Target, 50S ribosomal protein L7ae from Eubacteriales: MLSIATKAGKTVTGEFSTEKAVKEGKAYLVIVADDASDNTKKKFQNMCDYYHVAIRFFADKNSLGNACGKEFRANLAVIDEGLAKAVVKQIDCLNNLEV

Starting minibinder, 94 residues: SLSLKEMAEQLEKLQKIIEEVGKSGKMTAEQGKEIARYIATLAKNLKMKPLFLPSEEEIEKMVKNEEAAREMFFEFTLIAYAIKKKIEKKIANQ

The two are predicted to dock like this:
Amino acid sequence: MLSIATKAGKTVTGEFSTEKAVKEGKAYLVIVADDASDNTKKKFQNMCDYYHVAIRFFADKNSLGNACGKEFRANLAVIDEGLAKAVVKQIDCLNNLEV
Amino acid sequence: SLSLKEMAEQLEKLQKIIEEVGKSGKMTAEQGKEIARYIATLAKNLKMKPLFLPSEEEIEKMVKNEEAAREMFFEFTLIAYAIKKKIEKKIANQ
């Protein structure tokens, strides 16, 4: 039973791994750092639109790295549906704090 | 009420704890409570809308489950980023 040993992360990071997760239907949310290049943002927006995956532009490379226990990450995919829903709710709440 | 300088100092302390947790890969109950206290203080002084923060009692329970602790820490880092942006904006407008 290898599945228990491989359940550690609910996210994948890196452009290739994030793309793979989206295309394989495993990603429930993609977060792209606000300080990622415009080309990177457009790429992931178009891809997530095509595959019907939620996408948010939020945080910076340092913050995303810290959240995943890694150094600087421009993007990540959340591959757990429950976590993805909670994170989307939080990001949207934070983005809509301006009243 | 905190001055903008005092808020920046509080933010720096918050960021150091988050960095420590990120490097170790593990958040203790005390670190989680400390992060939540800094967030609550800064959010109040920035007049942010109410946040969904766990109580200190809930944090004690949640850190005993490694997966719950990781999820809680992930959300803490996002909130800390939003706070950082608001403080940076206020400093720039000074």
């Amino acid at each position: 039973m290898l599945s228990i040993a491989t359940k550690a992360g609910k996210t994948v990071t890196g452009e290739f791994s994030t793309e793979k997760a989206v295309k394989e239907g495993k990603a429930y949310l993609v977060i792209v750092a606000d300080d990622a290049s415009d080309n990177t943002k457009k790429k992931f927006q178009n891809m997530c639109d095509y595959y019907h995956v939620a996408i948010r532009f939020f945080a910076d490379k340092n913050s995303l790295g810290n959240a995943c226990g890694k150094e600087f990450r421009a993007n990540l995919a959340v591959i757990d549906e429950g976590l993805a829903k909670a994170v989307v709710k939080q990001i949207d709440c934070l983005n809509n704090l301006e009243v | 009420s905190l001055s903008l300088k005092e808020m920046a100092e509080q933010l720096e302390k918050l960021q150091k704890i988050i960095e420590e947790v990120g490097k170790s890969g593990k958040m203790t109950a005390e670190q989680g409570k400390e992060i939540a206290r800094y967030i609550a203080t800064l959010a109040k002084n920035l007049k942010m809308k109410p946040l969904f923060l766990p109580s200190e009692e809930e944090i004690e329970k949640m850190v005993k489950n490694e997966e719950a602790a990781r999820e809680m820490f992930f959300e803490f880092t996002l909130i800390a980023y939003a706070i950082k942006k608001k403080i940076e904006k206020k400093i720039a407008n000074q």

All structures and binding outcomes described here were computed predictions, not measurements.

## Mutant 1: Y81K

Y81, on helix 4 of the binder, hydrogen-bonded to target D34 and the backbone of A59, and lay against F58, A59, D60 and S63. With Y81K, the design was predicted to be a poorer binder than the parent sequence, at this point the starting design.

The mutant could not be placed reliably on the target, so its contacts were unknown. Lysine might seem suited to the acidic D34 and D60, but a flexible, charged chain probably could not replace the broad face of the ring. Y81 was kept.

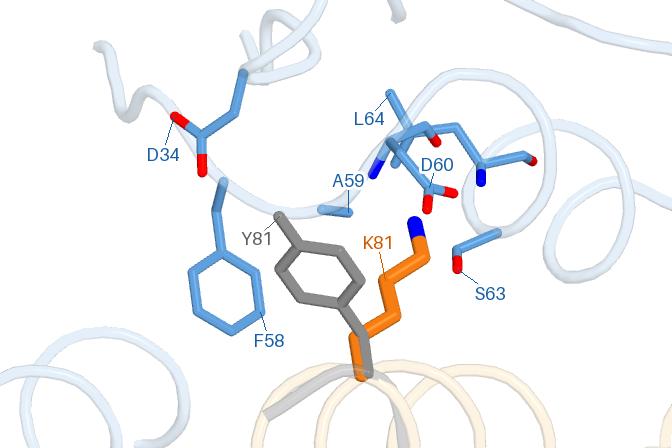
Y81K laid onto the parent's pose near target D34, F58, A59, D60 and S63, with the old side chain in gray, the new one in orange and target residues in blue. Throughout, dashed lines are the polar contacts of just the one model drawn; only those that persist from model to model count as bonds in the text.

## Mutant 2: F74W and Y81R

Binder F74, also on helix 4, sat against the nonpolar target residues A67, L76 and V87, while Y81 covered F58 to D60 and bonded to D34. On this prediction, F74W with Y81R weakened binding.

No dependable complex emerged. Tryptophan may have crowded its site, or arginine may have been a poor replacement for tyrosine, but the two effects could not be separated. Neither substitution was retained.

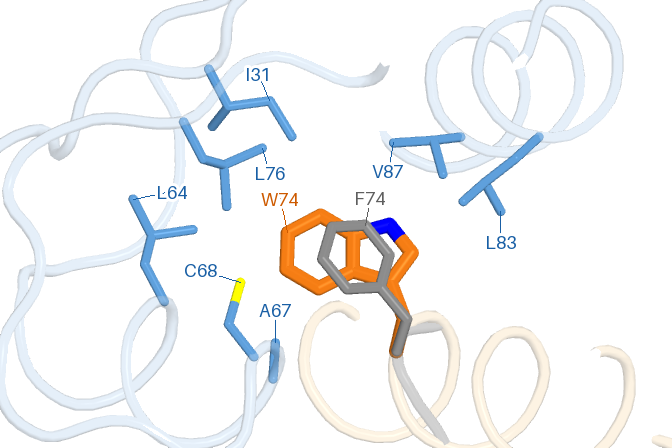
F74W laid onto the parent's pose among target I31, L64, A67, L76 and V87.

## Mutant 3: Y81L

Y81L put a smaller, purely nonpolar side chain in place of the binder tyrosine that rested on target F58 and bonded to D34 and A59. This mutant was modelled as binding less tightly than the parent sequence and was dropped.

Its position on the target was uncertain. Hydrophobicity alone appeared insufficient here, as leucine has neither a flat ring nor a side-chain group that can form hydrogen bonds.

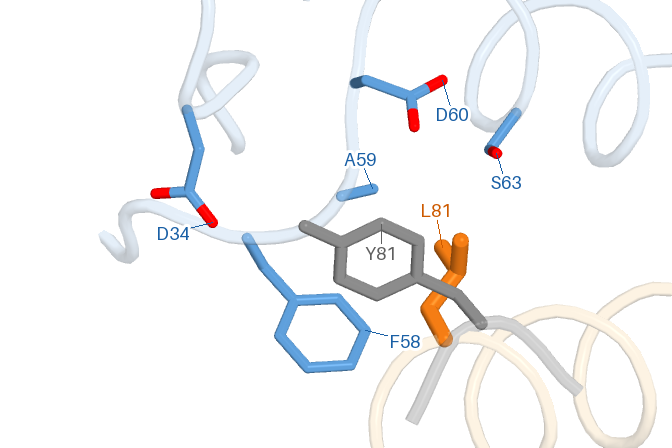
Y81L beside target D34, F58, A59, D60 and S63.

## Mutant 4: Y81W and K84R

Y81W enlarged the binder ring lying over target F58 to D60. One helical turn along, K84R replaced the lysine that formed a salt bridge with target D60. The pair seemed to leave predicted affinity lower, and the parent sequence stood.

The binding mode was unresolved. Both substitutions were conservative, one keeping an aromatic ring and the other a positive charge, which suggested that exact shape mattered at one or both positions.

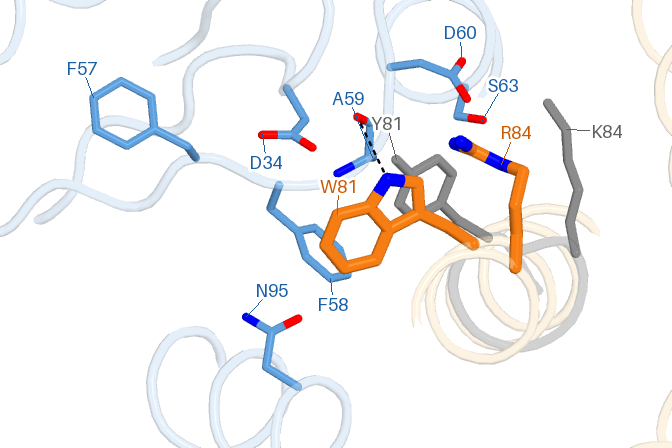
Y81W and K84R near target D34, F58, A59, D60 and S63.

## Mutant 5: L78N

Binder L78, between F74 and Y81 on the same face of helix 4, leaned on target F58. Placed in the parent sequence, L78N was computed to be unfavorable to binding and was not kept.

The prediction gave no trustworthy arrangement of the two chains. Asparagine is close to leucine in size, but burying its amide beside a phenyl ring probably meant giving up water without gaining a hydrogen-bond partner.

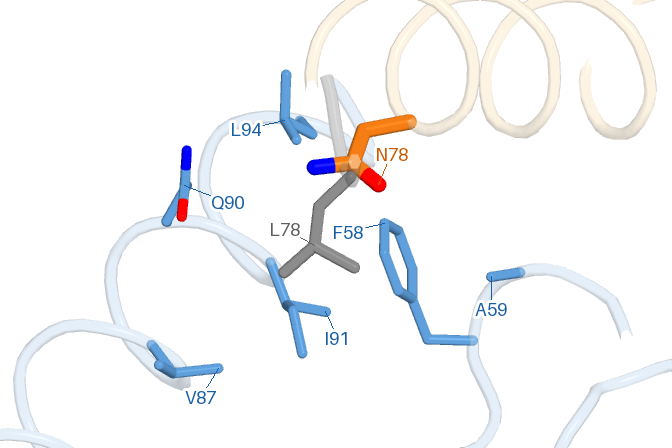
L78N with target F58, V87, Q90, I91 and L94.

## Mutant 6: Y81S

Y81S kept a hydroxyl on the binder but removed the ring that touched target F58, A59, D60 and S63. The result was expected to be a poorer binder than the parent sequence.

No contacts could be assigned with confidence. Serine was probably too short to reach the tyrosine's partners. Together with the lysine and leucine mutants, this suggested that the site favored a ring and a polar tip in combination. Y81 stayed.

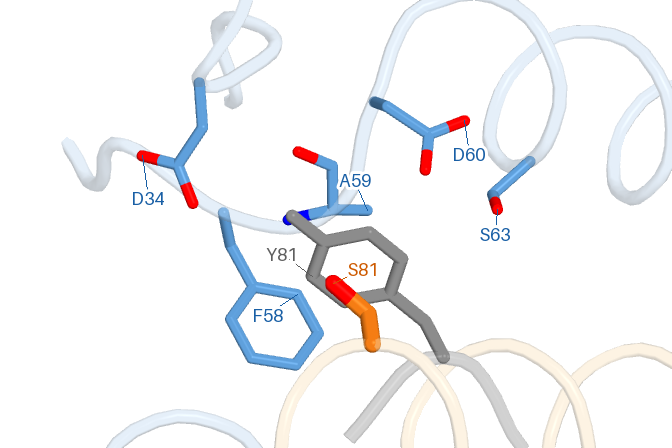
Y81S facing target D34, F58, A59, D60 and S63.

## Mutant 7: L78A

L78A trimmed the binder leucine that met target F58 down to a methyl group. According to the prediction, this made binding weaker, so the leucine remained.

The mutant had no well-defined placement. Alanine is nonpolar and favors helices, so the likely cost was lost volume. Position 78 seemed to need reach as well as hydrophobic character.

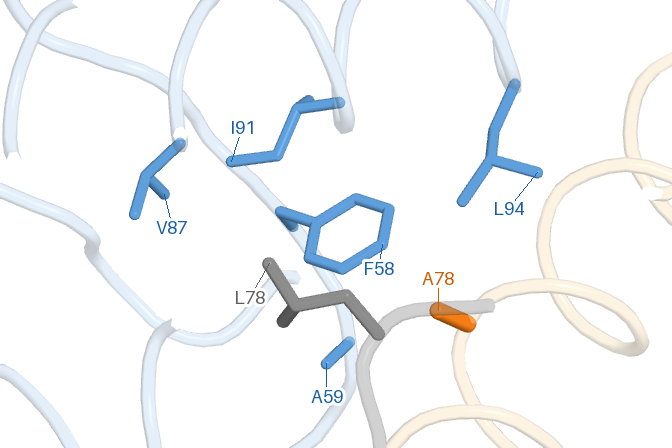
L78A near target F58, A59, V87, I91 and L94.

## Mutant 8: F74M

F74M exchanged the binder ring contacting target A67, L76 and V87 for a flexible, unbranched side chain. The mutant was predicted to hold the target less tightly than the parent sequence and was set aside.

The complex was too uncertain to show why. Methionine preserved the nonpolar chemistry, so its shape or the cost of ordering its chain may have been responsible.

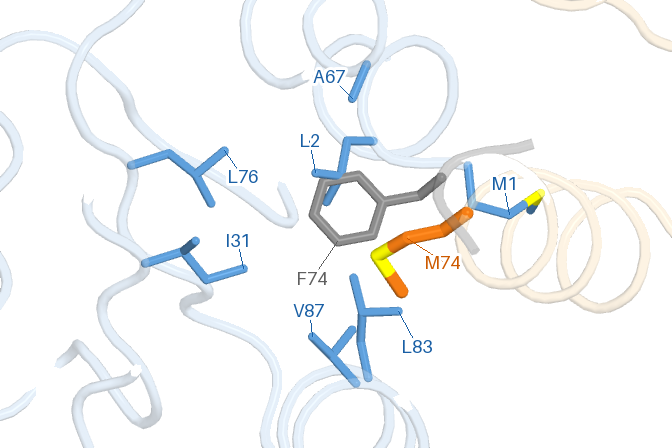
F74M among target I31, A67, L76, L83 and V87.

## Mutant 9: I79F

I79, on binder helix 4, rested against Q90 and L94 of a target helix. I79F appeared to lower the computed affinity, and the parent sequence was unchanged.

No reliable bound structure was obtained. One possibility was that a long, rigid phenyl group did not fit between the two helices where isoleucine had.

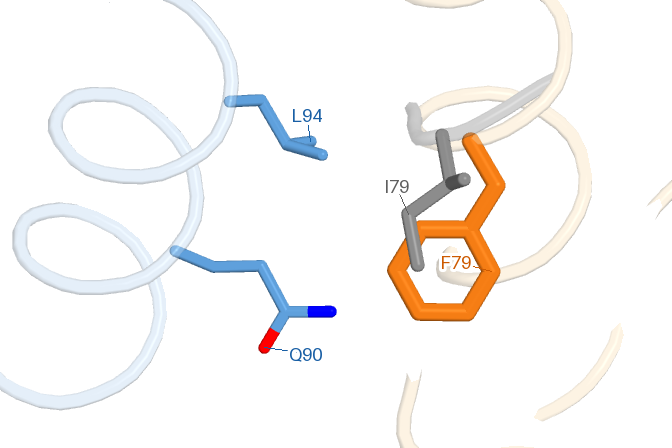
I79F next to target Q90 and L94.

## Mutant 10: F74L

F74L placed a smaller, branched side chain where the binder phenylalanine met target A67, L76 and V87. In the prediction, this substitution was favorable to binding, and the mutant became the parent sequence.

L74 only grazed those same residues, so added contact did not explain the gain. Leucine may have let helix 4 settle more comfortably than the bulky ring did, while offering a more defined shape than methionine.

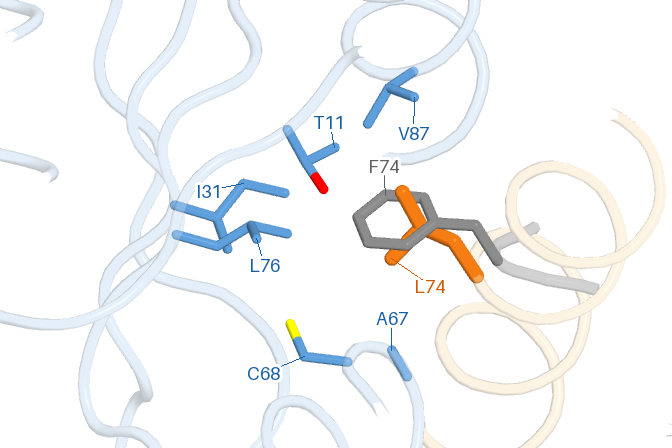
F74L surrounded by target I31, A67, C68, L76 and V87.

## Mutant 11: E75M

In the parent sequence, now carrying L74, binder E75 on helix 4 hydrogen-bonded to target Q90. With E75M, the design was predicted to be a far better binder.

M75 gave up that bond and instead nestled against target A86, V87 and Q90. This stretch of helix offered a largely nonpolar surface, and covering it with methionine was probably worth more than a hydrogen bond from a charged glutamate, for which water competes. E75M was carried forward with F74L.

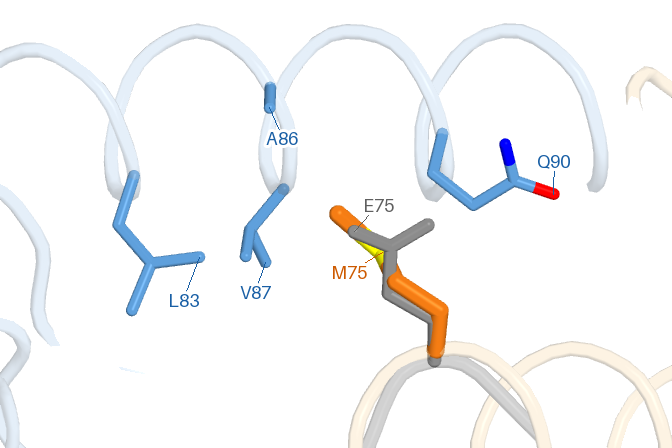
E75M alongside target L83, A86, V87 and Q90.

## Mutant 12: T77Y

T77, a small residue on binder helix 4, sat against target A67. On this prediction, T77Y made binding much weaker, and it was discarded.

The mutant could no longer be positioned with any certainty. Contact between threonine and alanine implied that the chains ran close together here, probably leaving too little room for tyrosine.

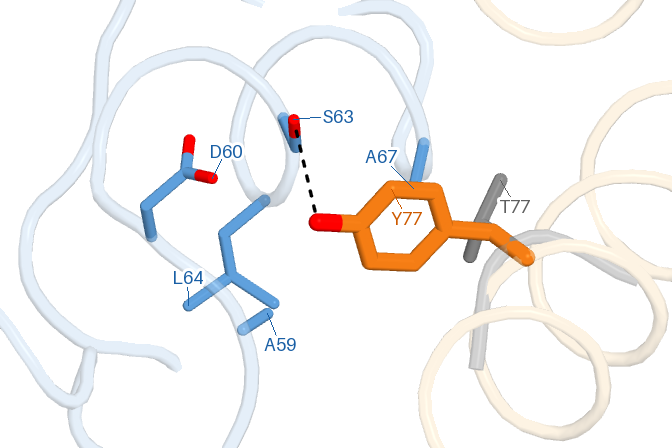
T77Y near target D60, S63, L64 and A67.

## Mutant 13: L78I

Binder L78 now touched both F58 and I91 of the target, and L78I moved its branch point closer to the backbone. The mutant was modelled as binding far less tightly than the parent sequence, so L78 was retained.

I78 still met F58 and I91 and also reached target V87. Elsewhere, however, binder I79 lost its contact with target L94, and binder Y81 lost its hydrogen bond to target D34. The altered branching may have shifted helix 4, disturbing its neighbors even though the local packing looked intact.

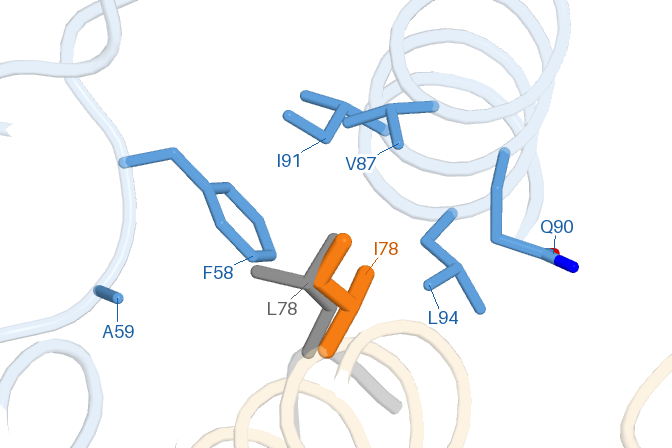
L78I among target F58, V87, Q90, I91 and L94.

## Mutant 14: E19H

E19, on binder helix 1, made only glancing contact with target N62 and N66. E19H seemed to leave predicted affinity about where it was.

H19 just brushed N66. With so little contact from either side chain, this position probably lay at the rim of the interface, where the change in charge and shape mattered little. The parent sequence kept E19.

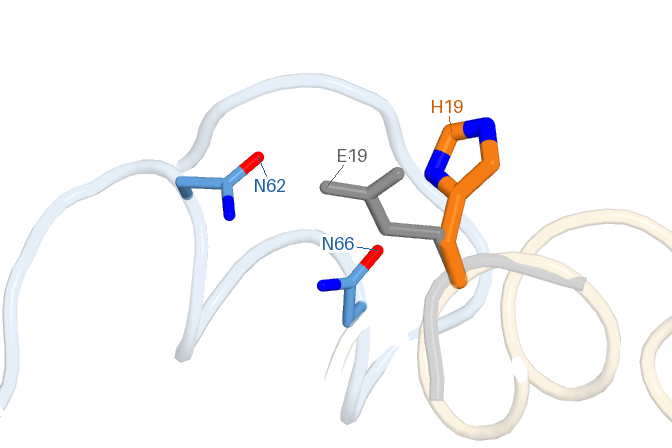
E19H beside target N62 and N66.

## Mutant 15: L74V

L74V shortened the binder leucine that lightly touched target A67, L76 and V87. In the parent sequence, this substitution was computed to be strongly unfavorable to binding, and it was not adopted.

V74 kept faint contact with A67 and V87 but no longer reached L76, and binder E71 stopped packing against target K10. These modest changes did not fully explain so large a drop. Valine's shorter reach and lower helix propensity may both have contributed. The earlier gain from leucine evidently did not mean that smaller was always better.

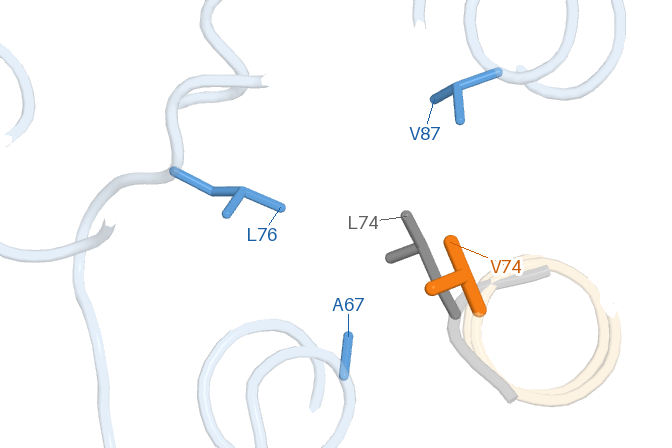
L74V with target A67, L76 and V87.

## Mutant 16: P50I and T77V

P50I replaced a binder loop proline that had no consistent contact with the target. T77V swapped a hydroxyl for a methyl on the helix 4 residue facing target A67. The double mutant was predicted to be a better binder than the parent sequence, and both substitutions were kept.

V77 lay against target S63 as well as A67, while I50 only skimmed Q90 and L94. Its loop neighbors gained more: binder K49 met target C93, and binder L51 met target K89 and formed a backbone hydrogen bond to Q90. Binder I79 lost its contact with target L94. Removing proline may have freed the loop to approach the target, and valine may have suited a tight site beside alanine. Neither substitution was tried alone, so the gain could be assigned only to the pair.

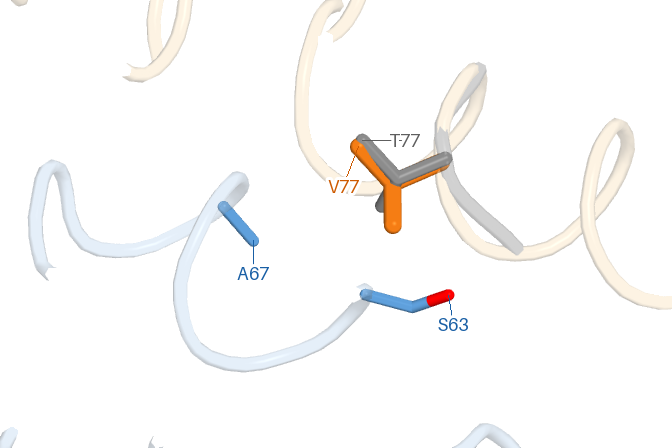
T77V against target S63 and A67.

## Final design

The best design carried P50I, F74L, E75M and T77V. It was predicted to bind far better than the starting design, and its interface was modelled with confidence.

Final sequence: SLSLKEMAEQLEKLQKIIEEVGKSGKMTAEQGKEIARYIATLAKNLKMKILFLPSEEEIEKMVKNEEAAREMFLMFVLIAYAIKKKIEKKIANQ

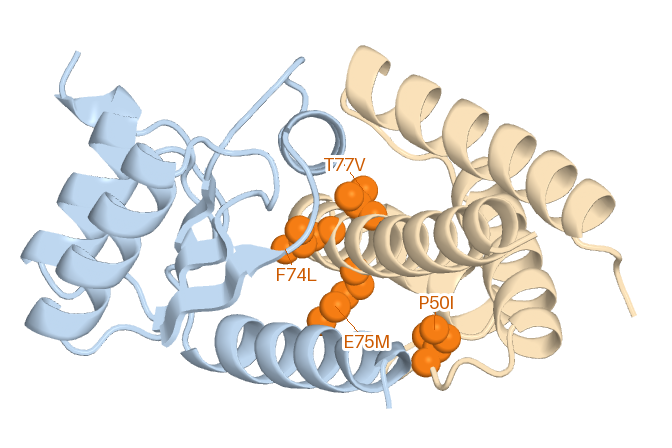
The whole final complex, with the target in pale blue, the binder in pale orange and the side chains that differ from the start as orange spheres.

## What the predictions favored for this target

Binder helix 4 carried most of the interface. The predictions favored a closely fitted nonpolar face, with leucine at 74 near target A67, L76 and V87, methionine at 75 over A86, V87 and Q90, and leucine at 78 against F58 and I91. They also preferred a small side chain at 77, opposite target A67, and isoleucine over phenylalanine at 79. The largest predicted gain from one step came from replacing glutamate with methionine at 75.

Polar contacts flanked this face. Tyrosine at 81, covering target F58 to D60 and bonding to D34, was preferred to every replacement tried. Binder E67 and E71 formed salt bridges with target K10, as did binder K84 with target D60, although none of these was tested alone. The binder loop from M48 to F52 added contacts along the target helix from A86 to L97, and isoleucine at 50 was favored in combination with valine at 77.

The predictions argued against a large ring at 77 or 79, a polar, shortened or beta-branched residue at 78, methionine or valine at 74, and loss of the tyrosine at 81. On this surface, side-chain shape appeared to matter alongside hydrophobicity, since even changing leucine to isoleucine or valine brought a large predicted loss.